# Fitting a minibinder to a DUF952 protein

The surface to be covered is a short helix, its neighbouring loops and a little adjoining strand on a bacterial DUF952 domain-containing protein. The binder is a 92-residue helical miniprotein. Every structure and every verdict on binding here comes from computation, not from experiment.

Target sequence: MRSAMSNEPMSSDSPSIVCKIATQQQWEQMQATGKLPPAPIDVADGFIHLSTEQQVPGTLAVHFAGQSGLVVLHIRVTDIEENLRWEKSRGGELFPHLYAELPVSAVERAESVSA

Starting binder: MSEEERERRREAAREMFRFRRRGFELVRRGVPEDSPEFQEAQWSYMMYHLYLEYGVPLEEAEAFRERELRRGLSGEERRRRMREAFEEARRR

Computed backbone of the complex, before any changes:
Amino acid sequence: MRSAMSNEPMSSDSPSIVCKIATQQQWEQMQATGKLPPAPIDVADGFIHLSTEQQVPGTLAVHFAGQSGLVVLHIRVTDIEENLRWEKSRGGELFPHLYAELPVSAVERAESVSA
Amino acid sequence: MSEEERERRREAAREMFRFRRRGFELVRRGVPEDSPEFQEAQWSYMMYHLYLEYGVPLEEAEAFRERELRRGLSGEERRRRMREAFEEARRR
């Protein structure tokens, strides 16, 4: 099945970092327990919602507008890729979804932000 | 918080983690969201989450779980209902 992708290298399009937008409280709890505490949307959907670095500004604007006390966690894809799926959202764009717990050890850096 | 309550919360946290892992495993195996197994894992996870994160007494969270399972929701209906329930819990 090489129909649509005959001339493009697949691996060069894959990000090395994906992001989780969390509250400061969730980040502190994650550091204390070793893994990201459940967020309501992640529980309901059955996977952890992540974003690419490029998707973060849009996610903040659409879903976190007006909120302070947020942290963007930068996650090494190689630490989670076994359970990472790229699936379409309602807008048709592919988003990374994690079908496992998110360990604190996968966090490369944390960046405080406001939406 | 008493030491007995702290121990109860630790036990609940272990169970919450077990059901979350169970849910992830079922998805990896391709088990449909409508299946009784998946529904039980998701609602059990939510029960402990309500107790631990939103302060819902455990007996009340257990009764809620039983009611939702008896409704026979589809996977899509379950997703919507759980989001609603989380919103309701946040308003406590």

All edits are to the binder. Each candidate is compared with the parent sequence, the best design so far.

## Candidate 1: Ile79, Val83, Leu90

Q: What comes of isoleucine in place of Arg79, valine in place of Arg83 and leucine in place of Arg90, all in helix 4?

A: Predicted binding is reduced. The starting binder has no reliable placement on the target, and trading three positive charges for hydrophobic groups supplies none.

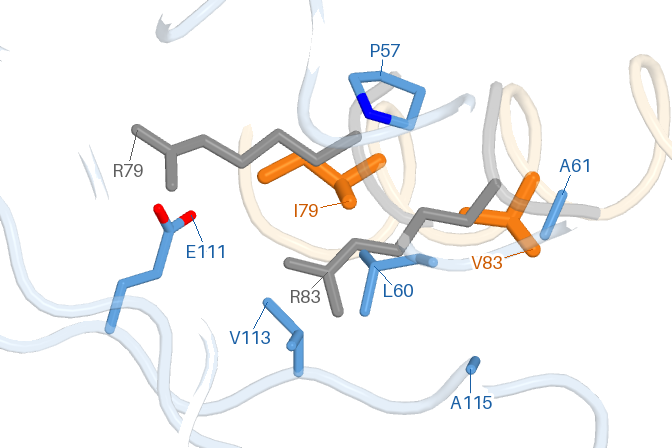
Valine and isoleucine (orange) replace Arg83 and Arg79 (gray) near target Pro57, Leu60 and Val113 (blue), with the old binder laid onto the new pose. The close-ups each come from a single predicted structure, whose polar contacts are dashed; the text goes by what most predictions agree on, which may be fewer bonds.

## Candidate 2: Leu79

Q: And leucine in place of Arg79, alone?

A: This is also predicted to be deleterious. Docking stays uncertain, so no contact explains why.

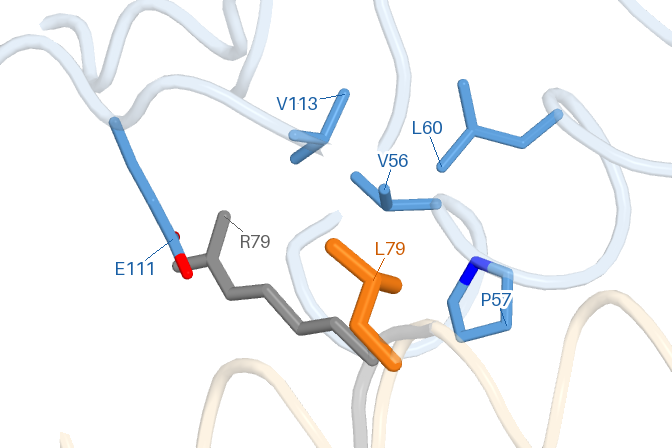
Leucine in place of Arg79 near target Val56, Pro57 and Leu60, with the old binder overlaid on the new pose.

## Candidate 3: Phe83

Q: What does phenylalanine in place of Arg83 do?

A: It is predicted to be neutral. The ring rests against target Ile41, a reasonable hydrophobic pairing, but brings no overall gain and is not kept.

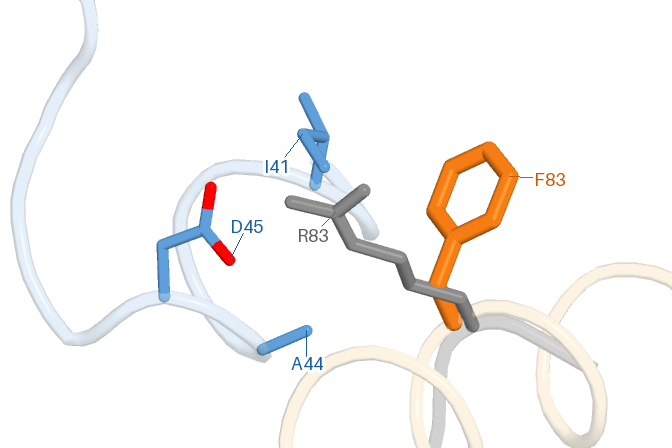
Phenylalanine in place of Arg83, with target Ile41, Ala44 and Asp45.

## Candidate 4: Met42, Ile83, Arg86

Q: How about methionine in place of Gln42 in helix 2, with isoleucine in place of Arg83 and arginine in place of Phe86 in helix 4?

A: The set is expected to reduce affinity. Without a dependable pose, the contacts offer no explanation.

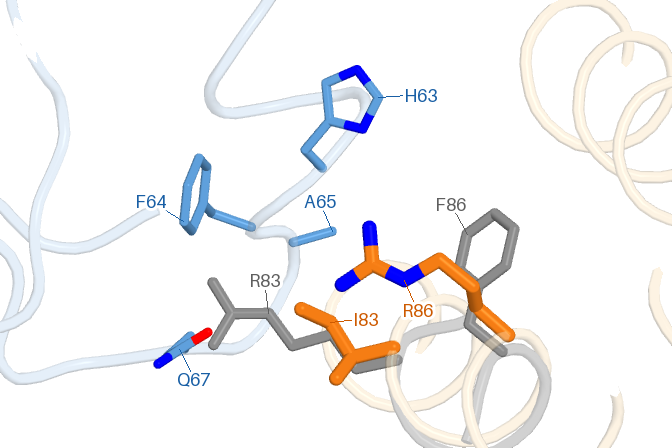
Isoleucine and arginine replace Arg83 and Phe86 near target His63 and Phe64, with the old binder overlaid on the new pose.

## Candidate 5: Lys20, Phe54, Leu82

Q: What follows from lysine in place of Arg20, phenylalanine in place of Tyr54 and leucine in place of Met82?

A: Predicted binding falls. These conservative edits in helices 1, 2 and 4 leave the binder's position unresolved.

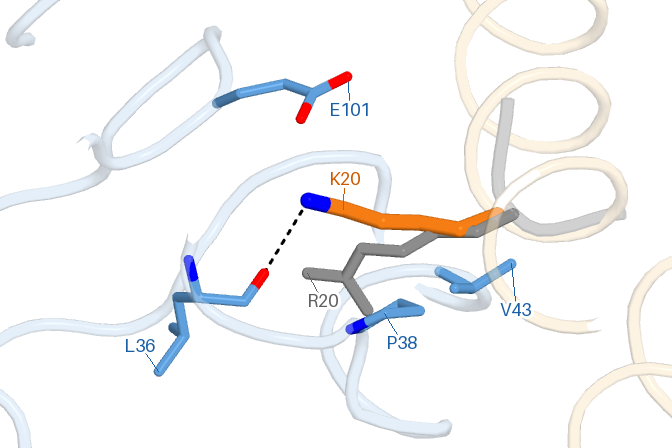
Lysine in place of Arg20 near target Pro38 and Glu101, with the old binder overlaid on the new pose.

## Candidate 6: Phe16, Gln20, Trp86

Q: What if helix 1 takes phenylalanine in place of Met16 and glutamine in place of Arg20, and helix 4 tryptophan in place of Phe86?

A: The combination is predicted to be deleterious. Despite the added aromatic surface, no clear binding mode emerges.

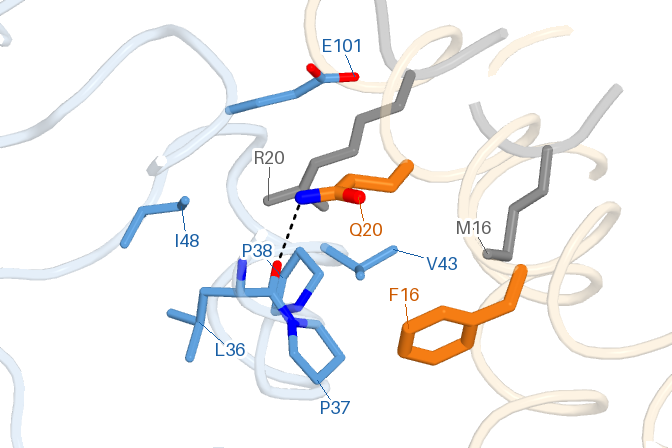
Glutamine and phenylalanine replace Arg20 and Met16, with target Leu36, Pro37 and Pro38.

## Candidate 7: Leu24, Met78, Tyr83

Q: Take leucine in place of Phe24, methionine in place of Arg78 and tyrosine in place of Arg83. Which way does it go?

A: Affinity is expected to drop. These edits to helices 1 and 4 yield no trustworthy interface to interpret.

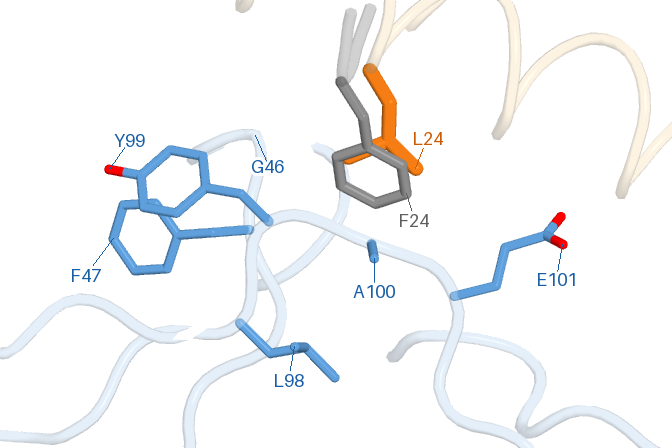
Leucine in place of Phe24, with target Tyr99, Ala100 and Glu101.

## Candidate 8: Ile16, Trp54, Gln79

Q: What of isoleucine in place of Met16, tryptophan in place of Tyr54 and glutamine in place of Arg79?

A: Predicted binding is reduced, again with no settled pose. The starting binder remains the parent sequence.

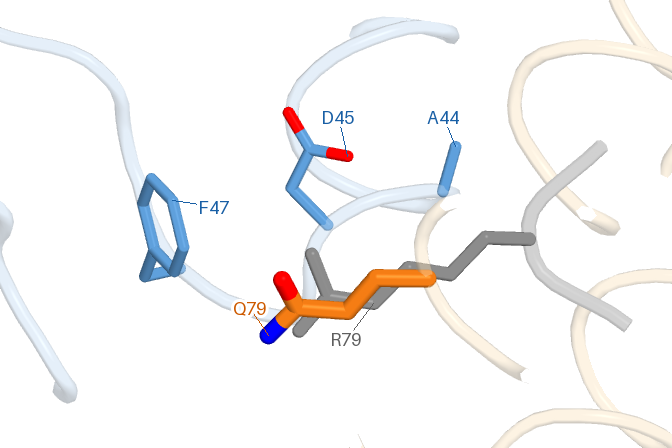
Glutamine in place of Arg79, with target Ala44, Asp45 and Phe47.

## Candidate 9: Asp17

Q: What does aspartate in place of Phe17, in helix 1, do?

A: It is predicted to be beneficial. The binder now takes a defined position, with Asp17 forming a salt bridge to target Lys35. Pairing opposite charges plausibly helps locate helix 1 on this loop. The edit is carried forward.

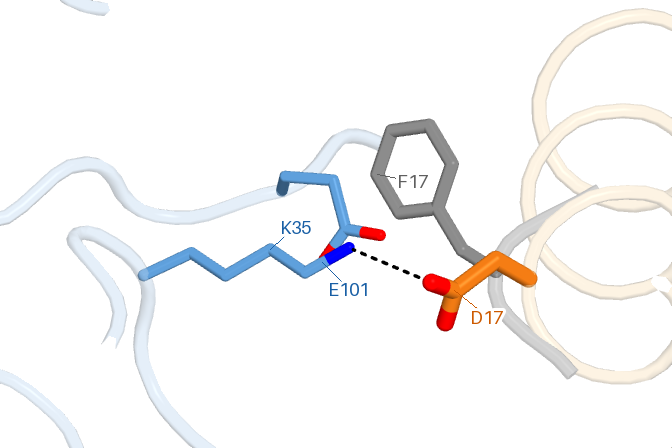
Aspartate in place of Phe17, with target Lys35 and Glu101.

## Candidate 10: Trp17, Phe49, Lys72

Q: What happens with tryptophan in place of Asp17, phenylalanine in place of His49 and lysine in place of Gly72?

A: Predicted binding is improved. Position 17 trades its salt bridge for packing against target Lys35, Pro38 and Glu101. In helix 2, where histidine made no lasting contact, Phe49 covers target Pro38, Pro40 and Val43. Loop position 72 stays unengaged.

Proline rings and the carbon stems of charged side chains suit aromatic partners. That may outweigh two losses: Arg20's packing on target Pro38, and Arg28's hydrogen bond to the target's Tyr99 backbone. All three edits enter the parent sequence, their individual shares unknown.

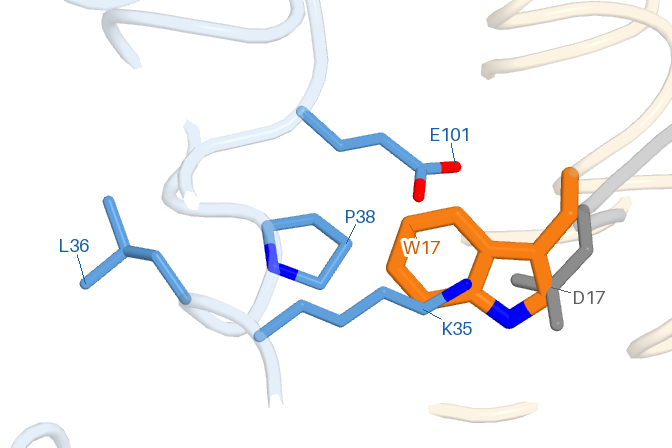
Tryptophan in place of Asp17, with target Lys35, Leu36, Pro38 and Glu101.

## Candidate 11: Lys21, Met28, Met49

Q: How do lysine in place of Arg21 and methionine in place of both Arg28 and Phe49 fare?

A: They are expected to reduce affinity sharply, and the pose becomes uncertain. Arg21 and Arg28 only graze target Glu101 and Asn83, respectively, in the parent sequence. Losing Phe49's ring from the target's prolines is therefore a plausible cause, though it is not isolated.

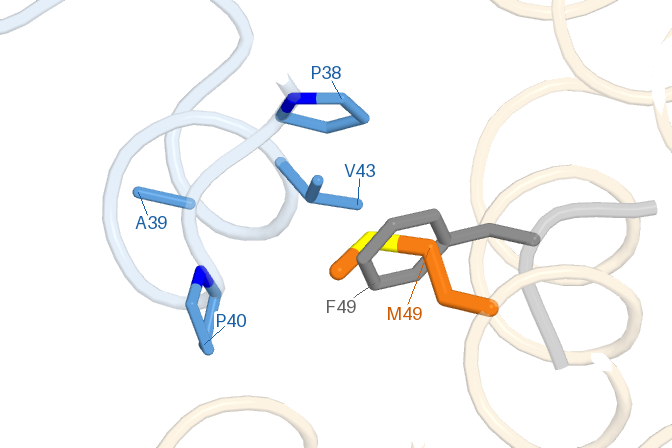
Methionine in place of Phe49, with target Pro38, Pro40 and Val43.

## Candidate 12: Arg17, Arg24, Phe45

Q: And arginine in place of both Trp17 and Phe24, with phenylalanine in place of Tyr45?

A: This is predicted to be strongly deleterious, leaving no reliable docking. The parent sequence has Trp17 on the target's Lys35 patch, Phe24 against target Tyr99 and Ala100, and Tyr45 against target Val43. Flexible, charged arginines probably substitute poorly for packed rings.

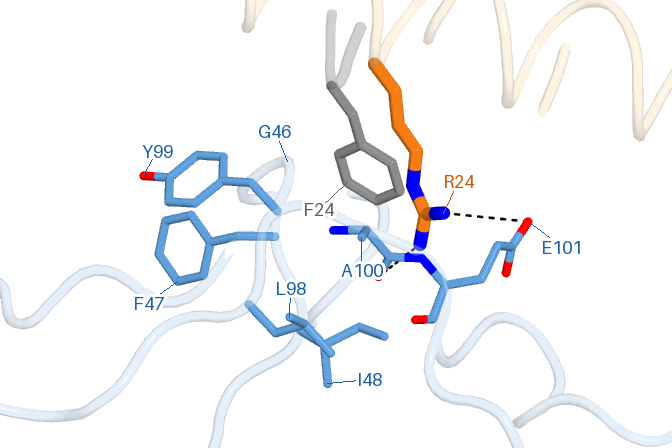
Arginine in place of Phe24, with target Tyr99, Ala100 and Glu101.

## Candidate 13: Gln20, Ser28, Tyr33

Q: What about glutamine in place of Arg20, serine in place of Arg28 and tyrosine in place of Glu33?

A: Predicted binding is greatly reduced, and the defined pose is lost. The old contacts hardly explain it: Arg20 only brushes target Pro38, Ile48 and Glu101, Arg28 skims target Asn83, and the binder's loop residue Glu33 has no steady partner.

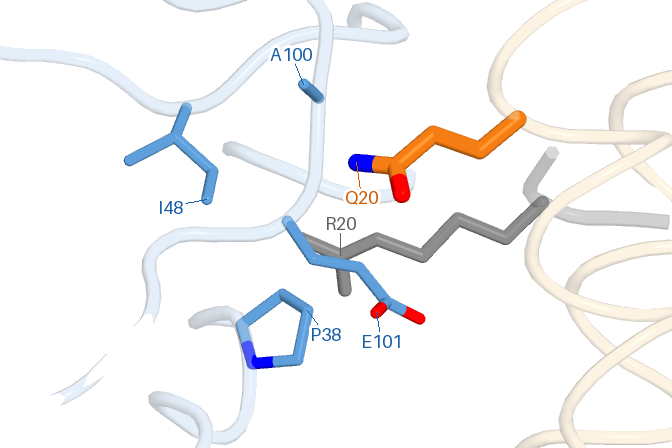
Glutamine in place of Arg20, with target Pro38, Ile48 and Glu101.

## Candidate 14: Asp17, Leu42, Asn83

Q: Where do aspartate in place of Trp17, leucine in place of Gln42 and asparagine in place of Arg83 lead?

A: To a large loss of predicted affinity, with no secure placement. Leucine's side chain cannot reproduce Gln42's hydrogen bond to the target's Val43 backbone. Short, neutral asparagine is ill suited to replace Arg83, which lies against target Ile41 and forms a salt bridge with target Asp45. Trp17's packing goes too, although aspartate there supports a pose in candidate 9, suggesting the other edits contribute.

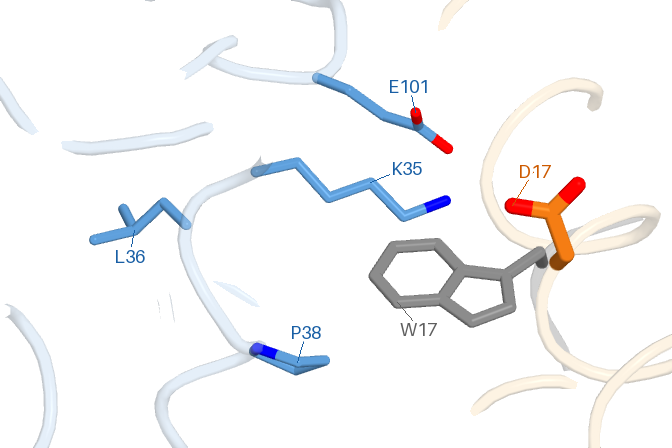
Aspartate in place of Trp17 near target Lys35, Pro38 and Glu101, with the variant overlaid on the earlier pose.

## Candidate 15: Leu24, Ser33, Gln83

Q: What results from leucine in place of Phe24, serine in place of Glu33 and glutamine in place of Arg83?

A: Affinity is expected to fall steeply. Leu24 meets target Glu101 instead of Tyr99 and Ala100, Gln83 keeps target Ile41 but lacks the salt bridge to Asp45, and position 33 remains unengaged.

The binder shifts. Trp17 exchanges target Glu101 for Leu36, Val27 leaves target Tyr99, and Phe49 leaves target Val43. New packing by Arg20 on target Pro38 and Gln42 on target Val43 apparently cannot compensate. The ring at 24, the charge at 83, or both may hold the binder in register.

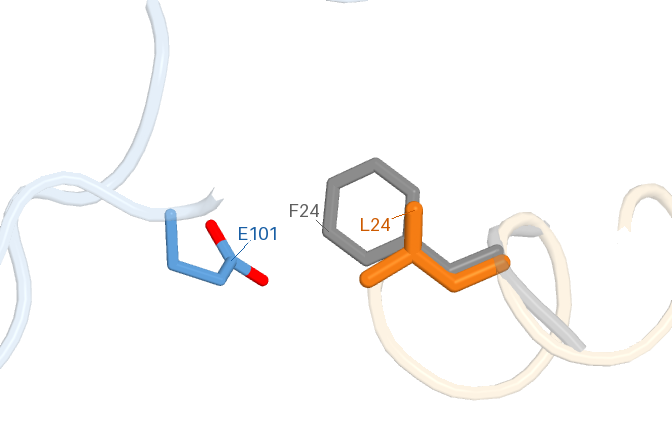
Leucine in place of Phe24 near target Glu101, with the old binder overlaid on the new pose.

## Candidate 16: Ala45, Leu46, Val86

Q: What comes of alanine in place of Tyr45, leucine in place of Met46 and valine in place of Phe86?

A: They are expected to enhance affinity greatly. Yet local contact shrinks: Tyr45's packing on target Val43 gives way to light touches from Ala45 and the previously unengaged position 46. Val86 retains target Pro40, whereas Phe86 also reaches Val43 and Ala44.

The gains appear in helix 1. Arg21 forms a salt bridge with target Glu101, while Arg28 lies against target Asn83 and regains its hydrogen bond to the Tyr99 backbone. Perhaps less bulk over the target's helix lets the whole binder seat better. All three edits are kept.

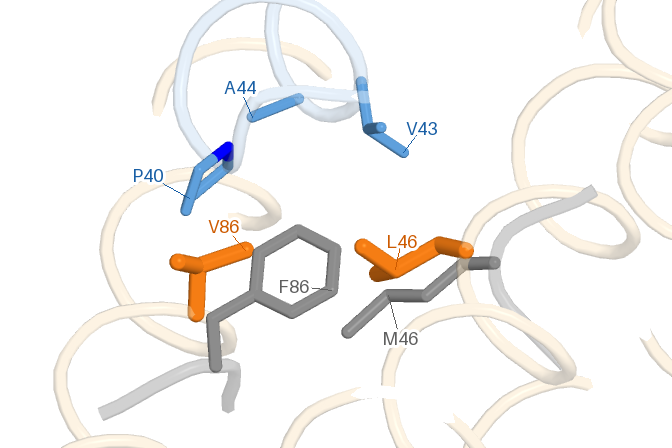
Valine and leucine replace Phe86 and Met46, with target Pro40, Val43 and Ala44.

## Candidate 17: Arg40, Met42, Ala47

Q: What if helix 2 takes arginine in place of Glu40, methionine in place of Gln42 and alanine in place of Met47?

A: Predicted binding is essentially unchanged. Positions 40 and 47 have no steady target contact before or after. Position 42 swaps its hydrogen bond to the target's Val43 backbone for packing on Gly46, and Arg28 loses its hold on target Asn83. The new packing may offset the losses. The parent sequence stands.

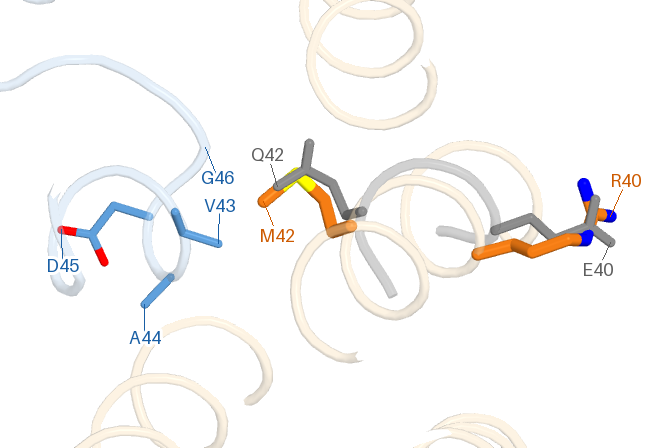
Methionine and arginine replace Gln42 and Glu40, with target Val43, Ala44, Asp45 and Gly46.

## The resulting design

Candidate 16 is the best overall, with predicted binding far better than the start. It carries Trp17, Ala45, Leu46, Phe49, Lys72 and Val86.

Final binder: MSEEERERRREAAREMWRFRRRGFELVRRGVPEDSPEFQEAQWSALMYFLYLEYGVPLEEAEAFRERELRRKLSGEERRRRMREAVEEARRR

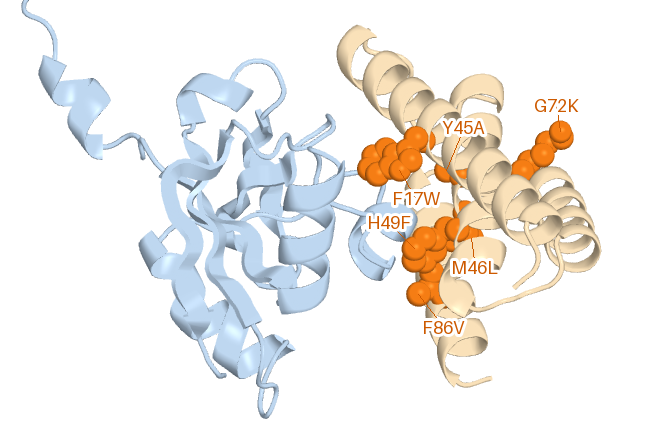
The final complex, with the target pale blue, the binder pale orange and side chains that differ from the start as orange spheres.

## What does this target want from a binder?

The predictions favor aromatic rings at three binder positions: Trp17 against target Lys35, Pro38 and Glu101; Phe24 against target Tyr99 and Ala100; and Phe49 across target Pro38, Pro40 and Val43. Met16, Val27 and Met82 add nonpolar packing.

Around these, they favor long polar side chains. Arg21 and Arg83 pair with target Glu101 and Asp45, respectively, while Arg20 and Arg79 lie against target Pro38 and Asp45. Arg28, Gln42 and Arg78 hydrogen-bond to the target backbone at Tyr99, Val43 and Ala44, though methionine at 42 is tolerated in one combination.

Over the target's short helix, they favor small side chains at binder positions 45 and 86, together with Leu46. They disfavor combinations that strip the rings from 17, 24 or 49, or the arginines from 20, 28 or 83, though the grouped edits leave each position's individual weight uncertain.